A β-sheet with an exposed edge poses two chemical problems for a binder. The backbone along the edge needs hydrogen-bond partners in the proper register, while the neighbouring face needs side chains that can cover its hydrophobic groups without stranding its polar ones. The target here, an anti-sigma regulatory factor (Ser/Thr protein kinase) from Succinivibrio, offered such a site to a 66-residue minibinder.

Target sequence: MITVKLPAKIEQLENINEKLRAYMTGELEPLLMKTQLVVEELLANICNYAYDGKSGNAEFSVGVVTFDGEPYIRISFVDGGKPFNPFKEERDPHVKDSVESRPVGGLGIHFVKNMSNHYIYSRLKECNVVDIFIEAKGYSGNK

Starting binder: QRNTEVEGYGSKANFRIPASIVRDIIGDSPIVDKLLEKYANPKGTVSFEEFKKIVEEYEEELERLQ

Modelled complex:
Amino acid sequence: MITVKLPAKIEQLENINEKLRAYMTGELEPLLMKTQLVVEELLANICNYAYDGKSGNAEFSVGVVTFDGEPYIRISFVDGGKPFNPFKEERDPHVKDSVESRPVGGLGIHFVKNMSNHYIYSRLKECNVVDIFIEAKGYSGNK
Amino acid sequence: QRNTEVEGYGSKANFRIPASIVRDIIGDSPIVDKLLEKYANPKGTVSFEEFKKIVEEYEEELERLQ
Repeated sequence: MITVKLPAKIEQLENINEKLRAYMTGELEPLLMKTQLVVEELLANICNYAYDGKSGNAEFSVGVVTFDGEPYIRISFVDGGKPFNPFKEERDPHVKDSVESRPVGGLGIHFVKNMSNHYIYSRLKECNVVDIFIEAKGYSGNK
Repeated sequence: QRNTEVEGYGSKANFRIPASIVRDIIGDSPIVDKLLEKYANPKGTVSFEEFKKIVEEYEEELERLQ
């Protein structure tokens, strides 16, 4: 697992993407772009909703974990902001607009749900914790 | 006070969470050790409902120790 704590600012996405490119080589490389898109959506949610425009931090983690002998990419974000479960959020009910009003860079939480095999939201100790698991089919741990 | 919530989707009815992931989410402690001993099956996994109970009981125990 790689873990880094950074300001909850969207410009940190480039820092995270650099770490993802360094980590996701070899057998993981085919999953890199999907992982980057999931990370972008999760980070954007924290930046937009966790701190109401105030300063705050996000802790990002990525690695490979095993469920019942199957390998998964695990993506984790922790923030200290207000309670916000991104998996329950559809679009703002007051802004059910056409596709032209979509946020820049966002693919929507439905993309995250469709790309993941499992996801968990937890609210603990004044923190939001989001975990995403994407199956890494064929990953053997070899180069 | 009421800062505890767990919501999530196991994508399948038989989704079970490994104890290692529970420890990563909640944090390592003797409290979590006891809760995992109480709820985990012999393979070291918990259901999502058991995970919710672990979170609730963990927060209650922390509050009691205040």

All structures and effects described here were predicted by computation, and none was checked at the bench.

The binder's first strand paired with the target's edge, with E5, E7 and Y9 making backbone hydrogen bonds to target R123, Y121 and Y119. The following loop and first helix covered the face around target F67, I120 and F133, and the third helix met target L124 and K125. Each variant was made from, and compared with, the best design so far, called the parent.

The first variant was I21L/E59W. In the binder's first helix, I21 had rested against target F67, R74 and F133, while E59 in the third helix had touched target L124 and hydrogen-bonded to the K125 backbone. Predicted binding was reduced, and the binder could not be placed reliably. Leucine branches differently from isoleucine, and tryptophan is far bulkier than glutamate, so either could have spoiled the fit.

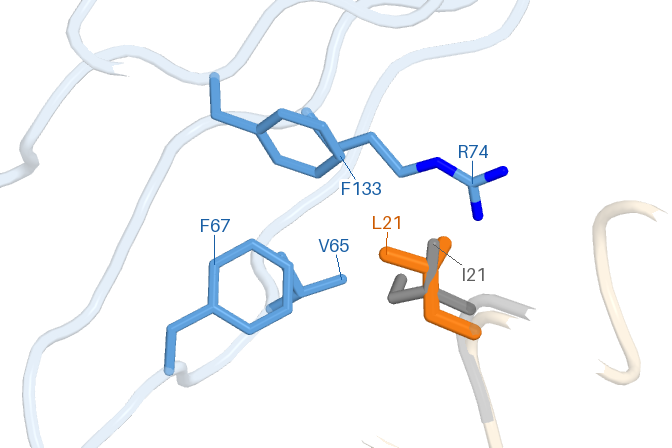
I21L beside target V65, F67, R74 and F133, with the old side chain in gray, the new one in orange and target residues in blue. Throughout, dashed lines are the polar contacts of just the one model drawn; only those that persist from model to model count as bonds in the text.

P18I replaced a binder loop proline that lay against target F67. The result was a predicted loss, with no dependable bound structure. Isoleucine is also hydrophobic, so proline may have contributed through its compact ring or its restraint of the backbone.

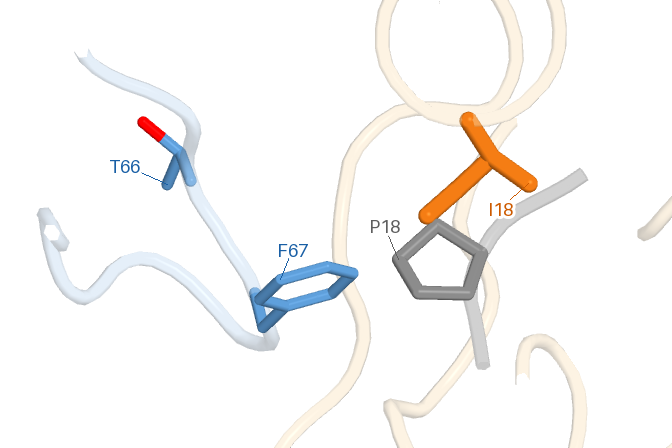
P18I beside target T66 and F67.

S11K changed a loop residue just beyond the binder's strand, where serine had touched target N117 and hydrogen-bonded to its backbone. Predicted binding improved, and this variant became the parent. K11 made a backbone-to-backbone hydrogen bond with N117, and binder I21 gained contact with target V65. Lysine formed no salt bridge, so the benefit may have come from extending the strand pairing.

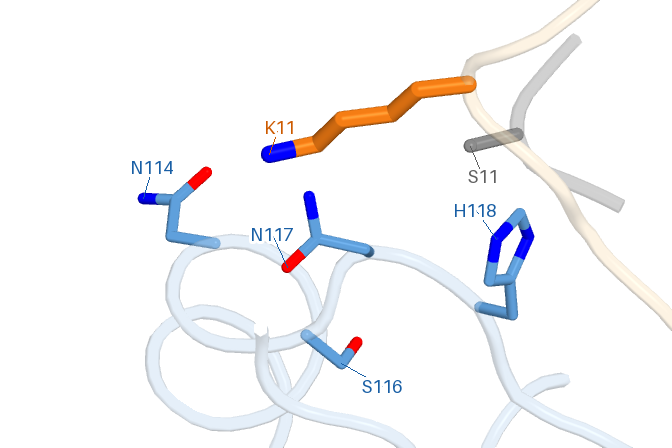
S11K with target N114, S116, N117 and H118.

E59L exchanged the glutamate that met target L124 and the K125 backbone for a hydrophobic residue. This reduced predicted binding and left the binder's placement uncertain. Leucine could in principle lie against L124, but its side chain cannot hydrogen-bond, which suggests that glutamate's polar end mattered.

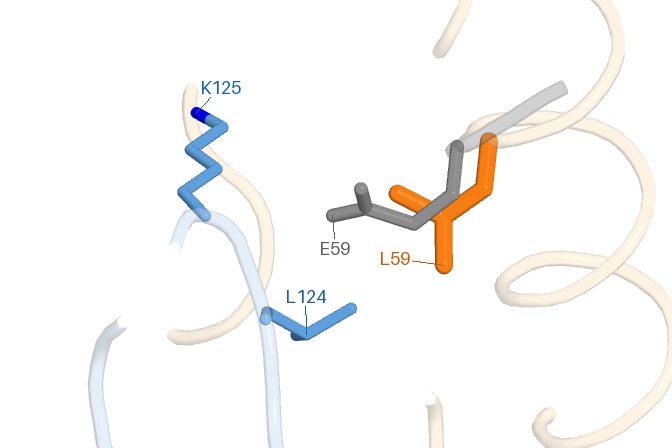
E59L near target L124 and K125.

R16G/F51Q altered two residues with only glancing contacts: loop R16 with target F67, and third-helix F51 with target I120 and S122. A large predicted loss followed, and no reliable complex emerged. The old contacts did little to explain this. Glycine may have loosened the loop, or losing the phenyl ring may have disturbed the binder's own packing.

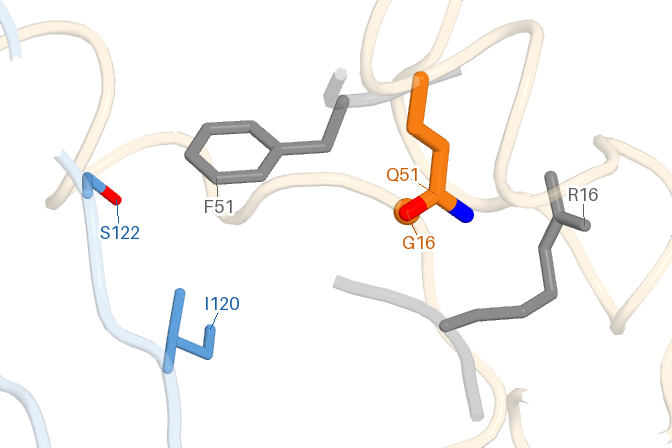
R16G/F51Q laid onto the parent's pose, with target I120 and S122.

V6T put a hydroxyl on a strand residue that only grazed target Y121 and S122. Predicted binding was essentially unchanged, and the parent was kept. Threonine grazed the same residues. Elsewhere, binder K11 gained a hydrogen bond to the target N114 backbone, while binder I17 and D24 lost packing against target I120 and R74. Valine and threonine are both β-branched and suit strands, which probably explains the tolerance.

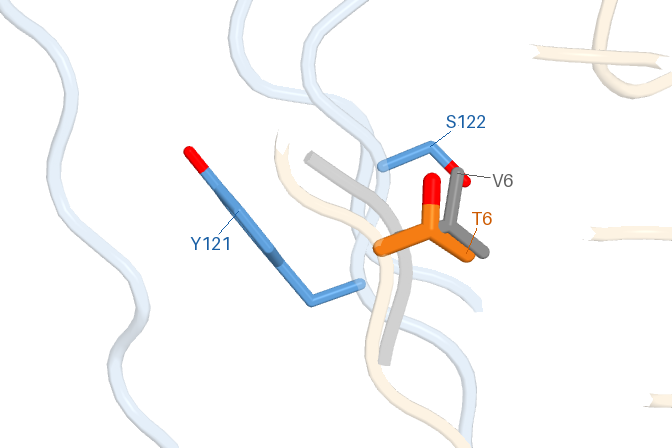
V6T alongside target Y121 and S122.

In F15E/I21M/E59Q, the loop's F15 had lain against target F67 and H118, I21 against target V65 and F133, and E59 against target L124 and K125. Predicted binding was sharply reduced, with no trustworthy pose to inspect. Placing a carboxylate on an aromatic patch was a plausible cause, although its effect could not be separated from the other mutations.

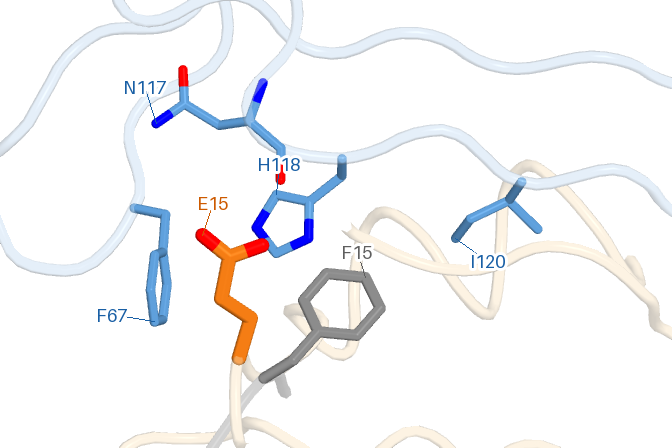
F15E among target F67, N117, H118 and I120.

E7D/N14G shortened the strand glutamate that hydrogen-bonded to target N85 and Y121 and leaned on K88, and it changed a loop asparagine with no lasting target contact. The pair gave a predicted loss. D7 kept the hydrogen bonds but no longer reached K88, and G14 stayed clear of the target. Either the lost contact or a more flexible loop could have been responsible.

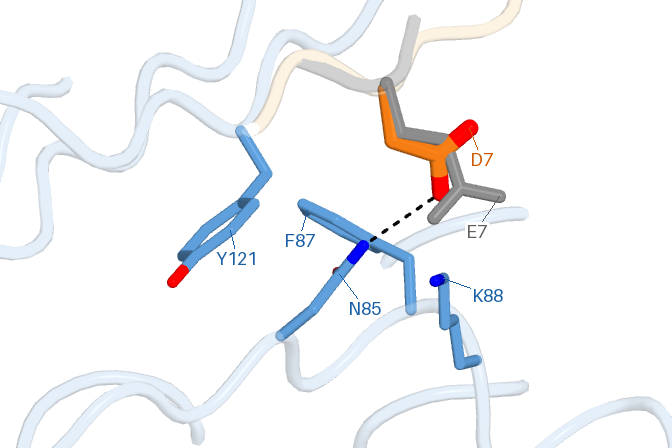
E7D with target N85, F87, K88 and Y121.

G10N added a side chain at the end of the binder's strand, where glycine had only brushed target N117 and H118. Predicted binding was reduced. Yet N10 touched and hydrogen-bonded to H118, binder K11 bonded to the target N114 backbone, and binder K12 formed a salt bridge with target E135. Binder E5 did lose a hydrogen bond to target N85, but the contacts gave no clear explanation. An interface can look richer and still fare worse.

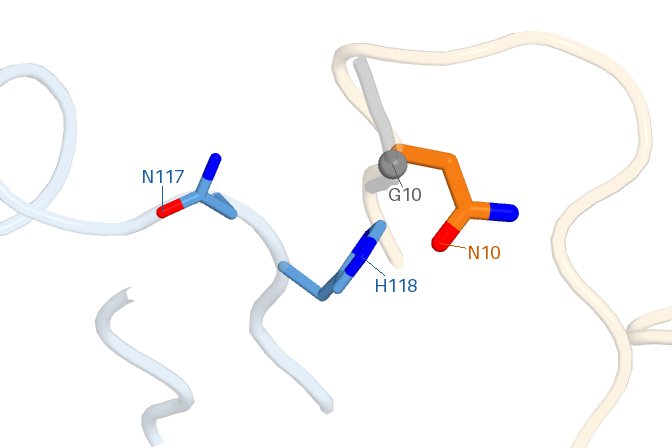
G10N beside target N117 and H118.

Y9Q/F48M/F51Y changed three aromatic residues. Y9 had paired with and rested on target Y119; in the third helix, F48 had no steady target contact and F51 skimmed target I120 and S122. This produced a large predicted gain and a new parent. Q9 preserved the pairing and packing while adding a hydrogen bond to Y119. Y51 settled against I120 and hydrogen-bonded to S122, M48 stayed off the interface, and binder I25 gained contact with target V129. Polar groups meeting polar partners beside existing packing probably helped, though no single mutation could be credited.

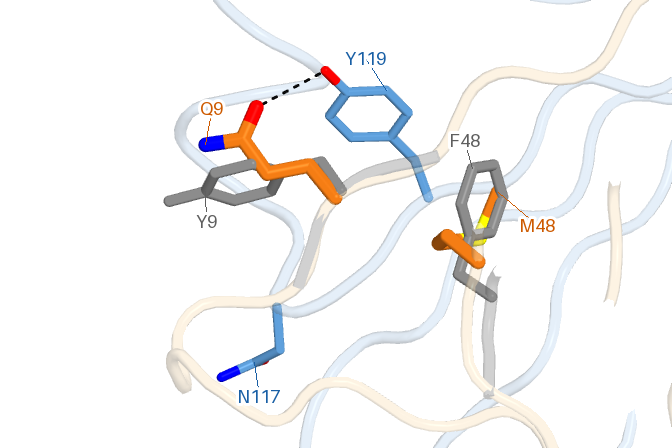
Y9Q/F48M, shown with target N117 and Y119.

V6T/E7M/Y51M changed the valine near target Y121, the glutamate contacting target N85, K88 and Y121, and the new tyrosine on target I120 and S122. The predicted loss was large. T6 remained peripheral, and M7 kept its backbone pairing but traded N85 and K88 for target F87. M51 only brushed S122, and binder I26 lost contact with target L124. New contacts from binder K11 and V55 apparently could not offset the removal of polar side chains at 7 and 51.

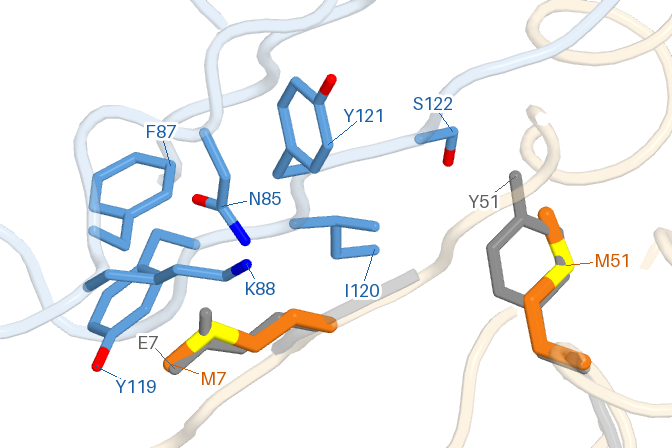
E7M/Y51M with target N85, F87, K88, I120 and S122.

Q9R/F15L/I21S involved the glutamine paired with target Y119, the phenylalanine now on target F67, H118 and I120, and the isoleucine on target V65, R74 and F133. Together they reduced predicted binding. R9 kept the pairing and packing but lost the extra hydrogen bond, L15 retained its predecessor's partners, and S21 hardly reached the target. The salt bridge from binder D24 to target R74 was among other contacts lost. This pattern pointed more toward positions 9 and 21 than 15, without isolating either.

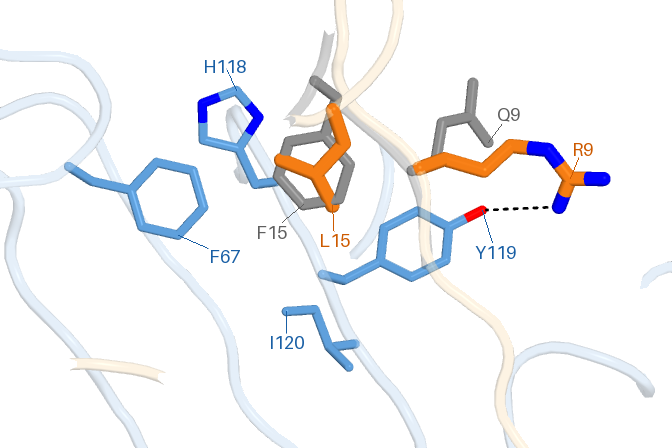
Q9R/F15L with target F67, H118, Y119 and I120.

Y51R changed only the tyrosine that lay on target I120 and hydrogen-bonded to S122. Predicted binding was greatly reduced, and the complex could not be modelled with confidence. Arginine can donate hydrogen bonds, but its flexible, charged side chain probably made a poor substitute for a ring beside I120. Every variant with a nonaromatic residue at 51 had suffered a large predicted loss, and this one isolated the position.

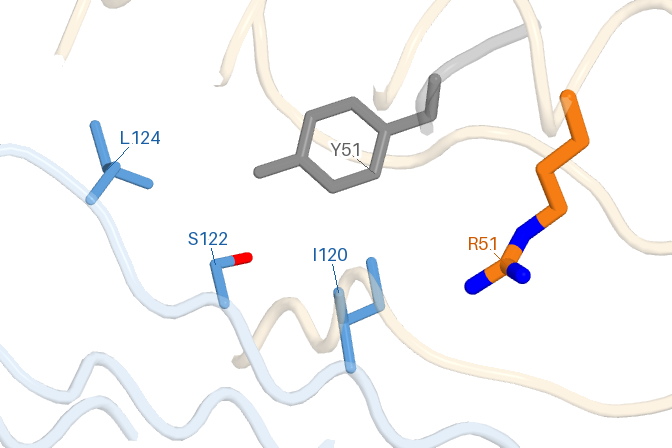
Y51R laid onto the parent's pose, with target I120, S122 and L124.

V6I/I17E enlarged the strand valine that skirted target Y121 and put a charge in place of the loop isoleucine covering target I120. The outcome was a large predicted loss. The binder adopted a different pose, in which neither new residue held a steady target contact. The cost of stripping water from a carboxylate beside I120 seemed the likelier cause, though V6I could have contributed.

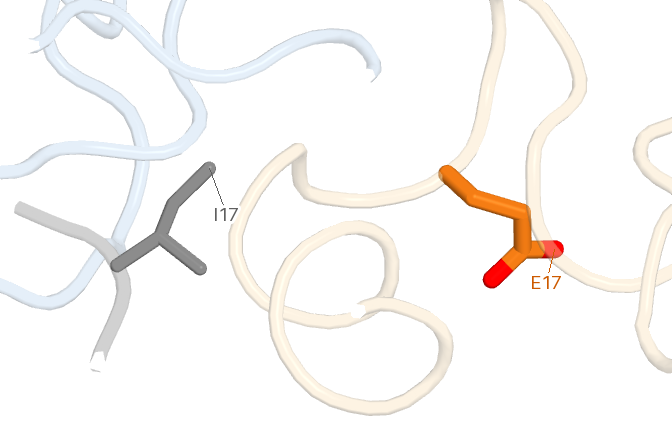
I17E, with the parent laid onto the variant's pose and no target residue drawn.

P18V/I26V replaced the proline on target F67 and a first-helix isoleucine that touched target L124 and bonded through its backbone to K125. Predicted binding was strongly reduced, leaving no convincing bound arrangement. As with P18I, a β-branched residue may have reshaped the loop, and trimming residue 26 may have weakened its packing as well.

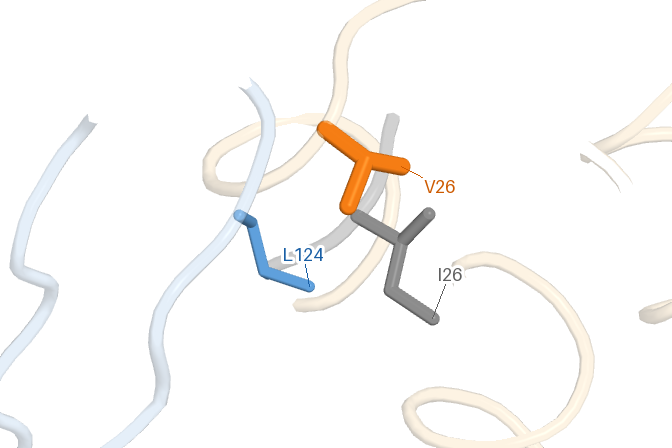
I26V beside target L124.

E7D/G10S revisited the glutamate contacting target N85, K88 and Y121 and the glycine near target N117 and H118. The combination brought a predicted gain and became the parent. D7 again kept its hydrogen bonds while giving up K88, and S10 touched and hydrogen-bonded to H118. Binder K11 gained a bond to the target S116 backbone, while binder F15 slipped off target I120. Serine may have fitted where the larger asparagine had not, but the parent differed too, and neither mutation was tried alone.

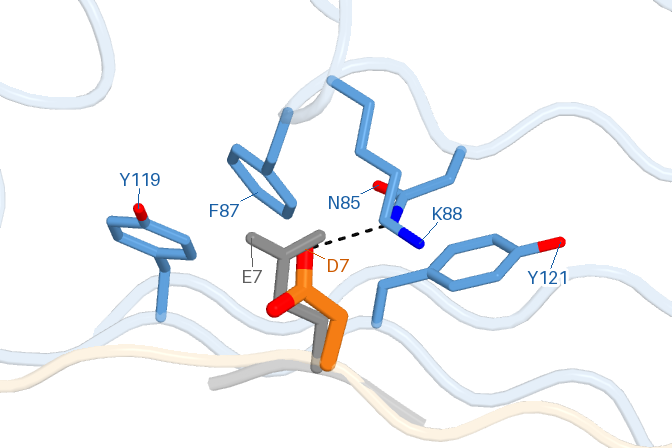
E7D among target N85, F87, K88, Y119 and Y121.

G8A added a methyl group to a strand glycine that lay just within reach of target Y119 and I120. It left predicted binding about the same, so the parent stayed. Both A8 and binder I25 now touched I120, suggesting that there was room for the methyl but little to gain from it.

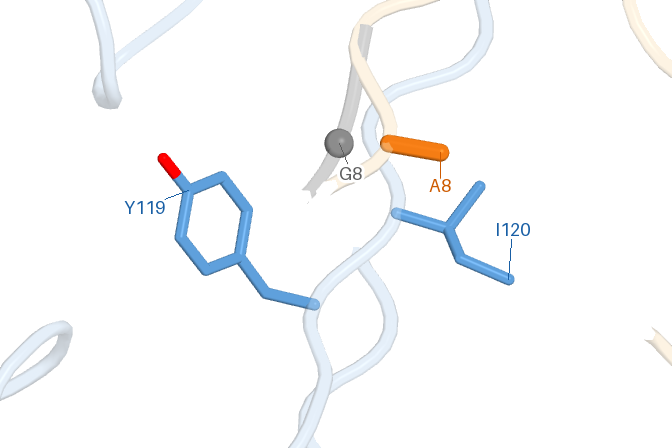
G8A next to target Y119 and I120.

G27R/V55A changed a loop glycine with no persistent target contact and a third-helix valine at the margin of target R123 and L124. Predicted binding was reduced. R27 sat close to the likewise positive target K125, and A55 scarcely met L124. Binder F15 and M48 gained contact with target I120, while binder E5, D24 and I25 lost interactions. Charge repulsion was a reasonable suspect, as was the loss of valine's bulk.

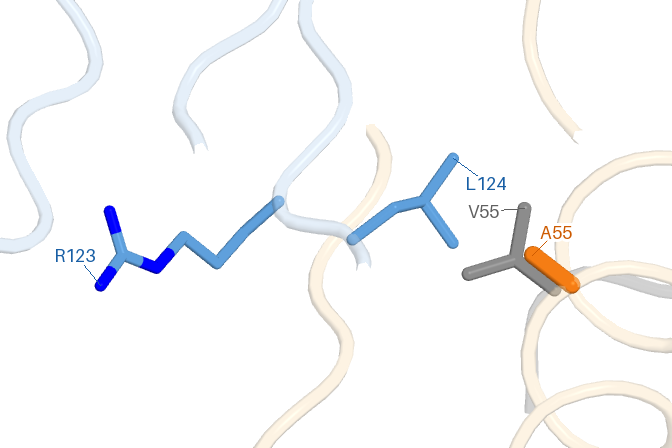
V55A near target R123 and L124.

D7E/I25T restored glutamate where aspartate had bonded to target N85 and Y121, and replaced the first-helix isoleucine lying on target V129 and D131. This was a predicted loss. E7 regained target K88, and T25 kept V129 and hydrogen-bonded to target R74. Binder F15 and M48 reached target I120, but binder I21 and D24 lost packing against target F67 and R74. A smaller, more polar residue may have unsettled the helix, although the reversal at 7 could also have mattered.

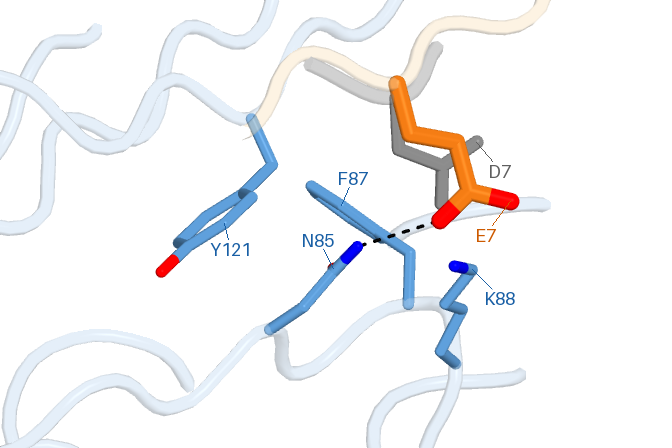
D7E with target N85, F87, K88 and Y121.

The best design overall carried E7D/Y9Q/G10S/S11K/F48M/F51Y. It showed a large predicted gain over the start, and its interface was modelled with confidence.

Final binder: QRNTEVDGQSKKANFRIPASIVRDIIGDSPIVDKLLEKYANPKGTVSMEEYKKIVEEYEEELERLQ

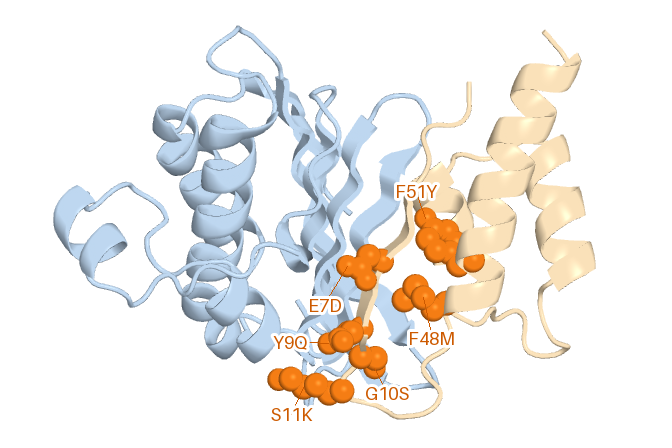
The final complex, with the target in pale blue, the binder in pale orange and side chains that differ from the start as orange spheres.

The predictions favored a binder whose positions 5, 7, 9 and 11 paired backbone to backbone with target R123, Y121, Y119 and N117. Polar side chains suited this edge: acids at 5 and 7 near target N85 and K88, glutamine at 9 beside target Y119, serine at 10 beside target H118, and lysine at 11. Of these, only the lysine's benefit was isolated.

Across the sheet's face, they favored hydrophobic residues at binder positions 15, 17, 21, 25 and 26 and proline at 18, covering target F67, I120, L124, V129 and F133, with binder D24 meeting the charge of target R74. Position 51 did best as an aromatic residue, with tyrosine reaching both target I120 and S122, and position 59 as a glutamate at the target K125 backbone. The changes to avoid, mostly inferred from combined mutations, were charged or small polar residues in the hydrophobic patch, a positive charge beside target K125, and removal of the proline at 18, the ring at 51 or the carboxylate at 59.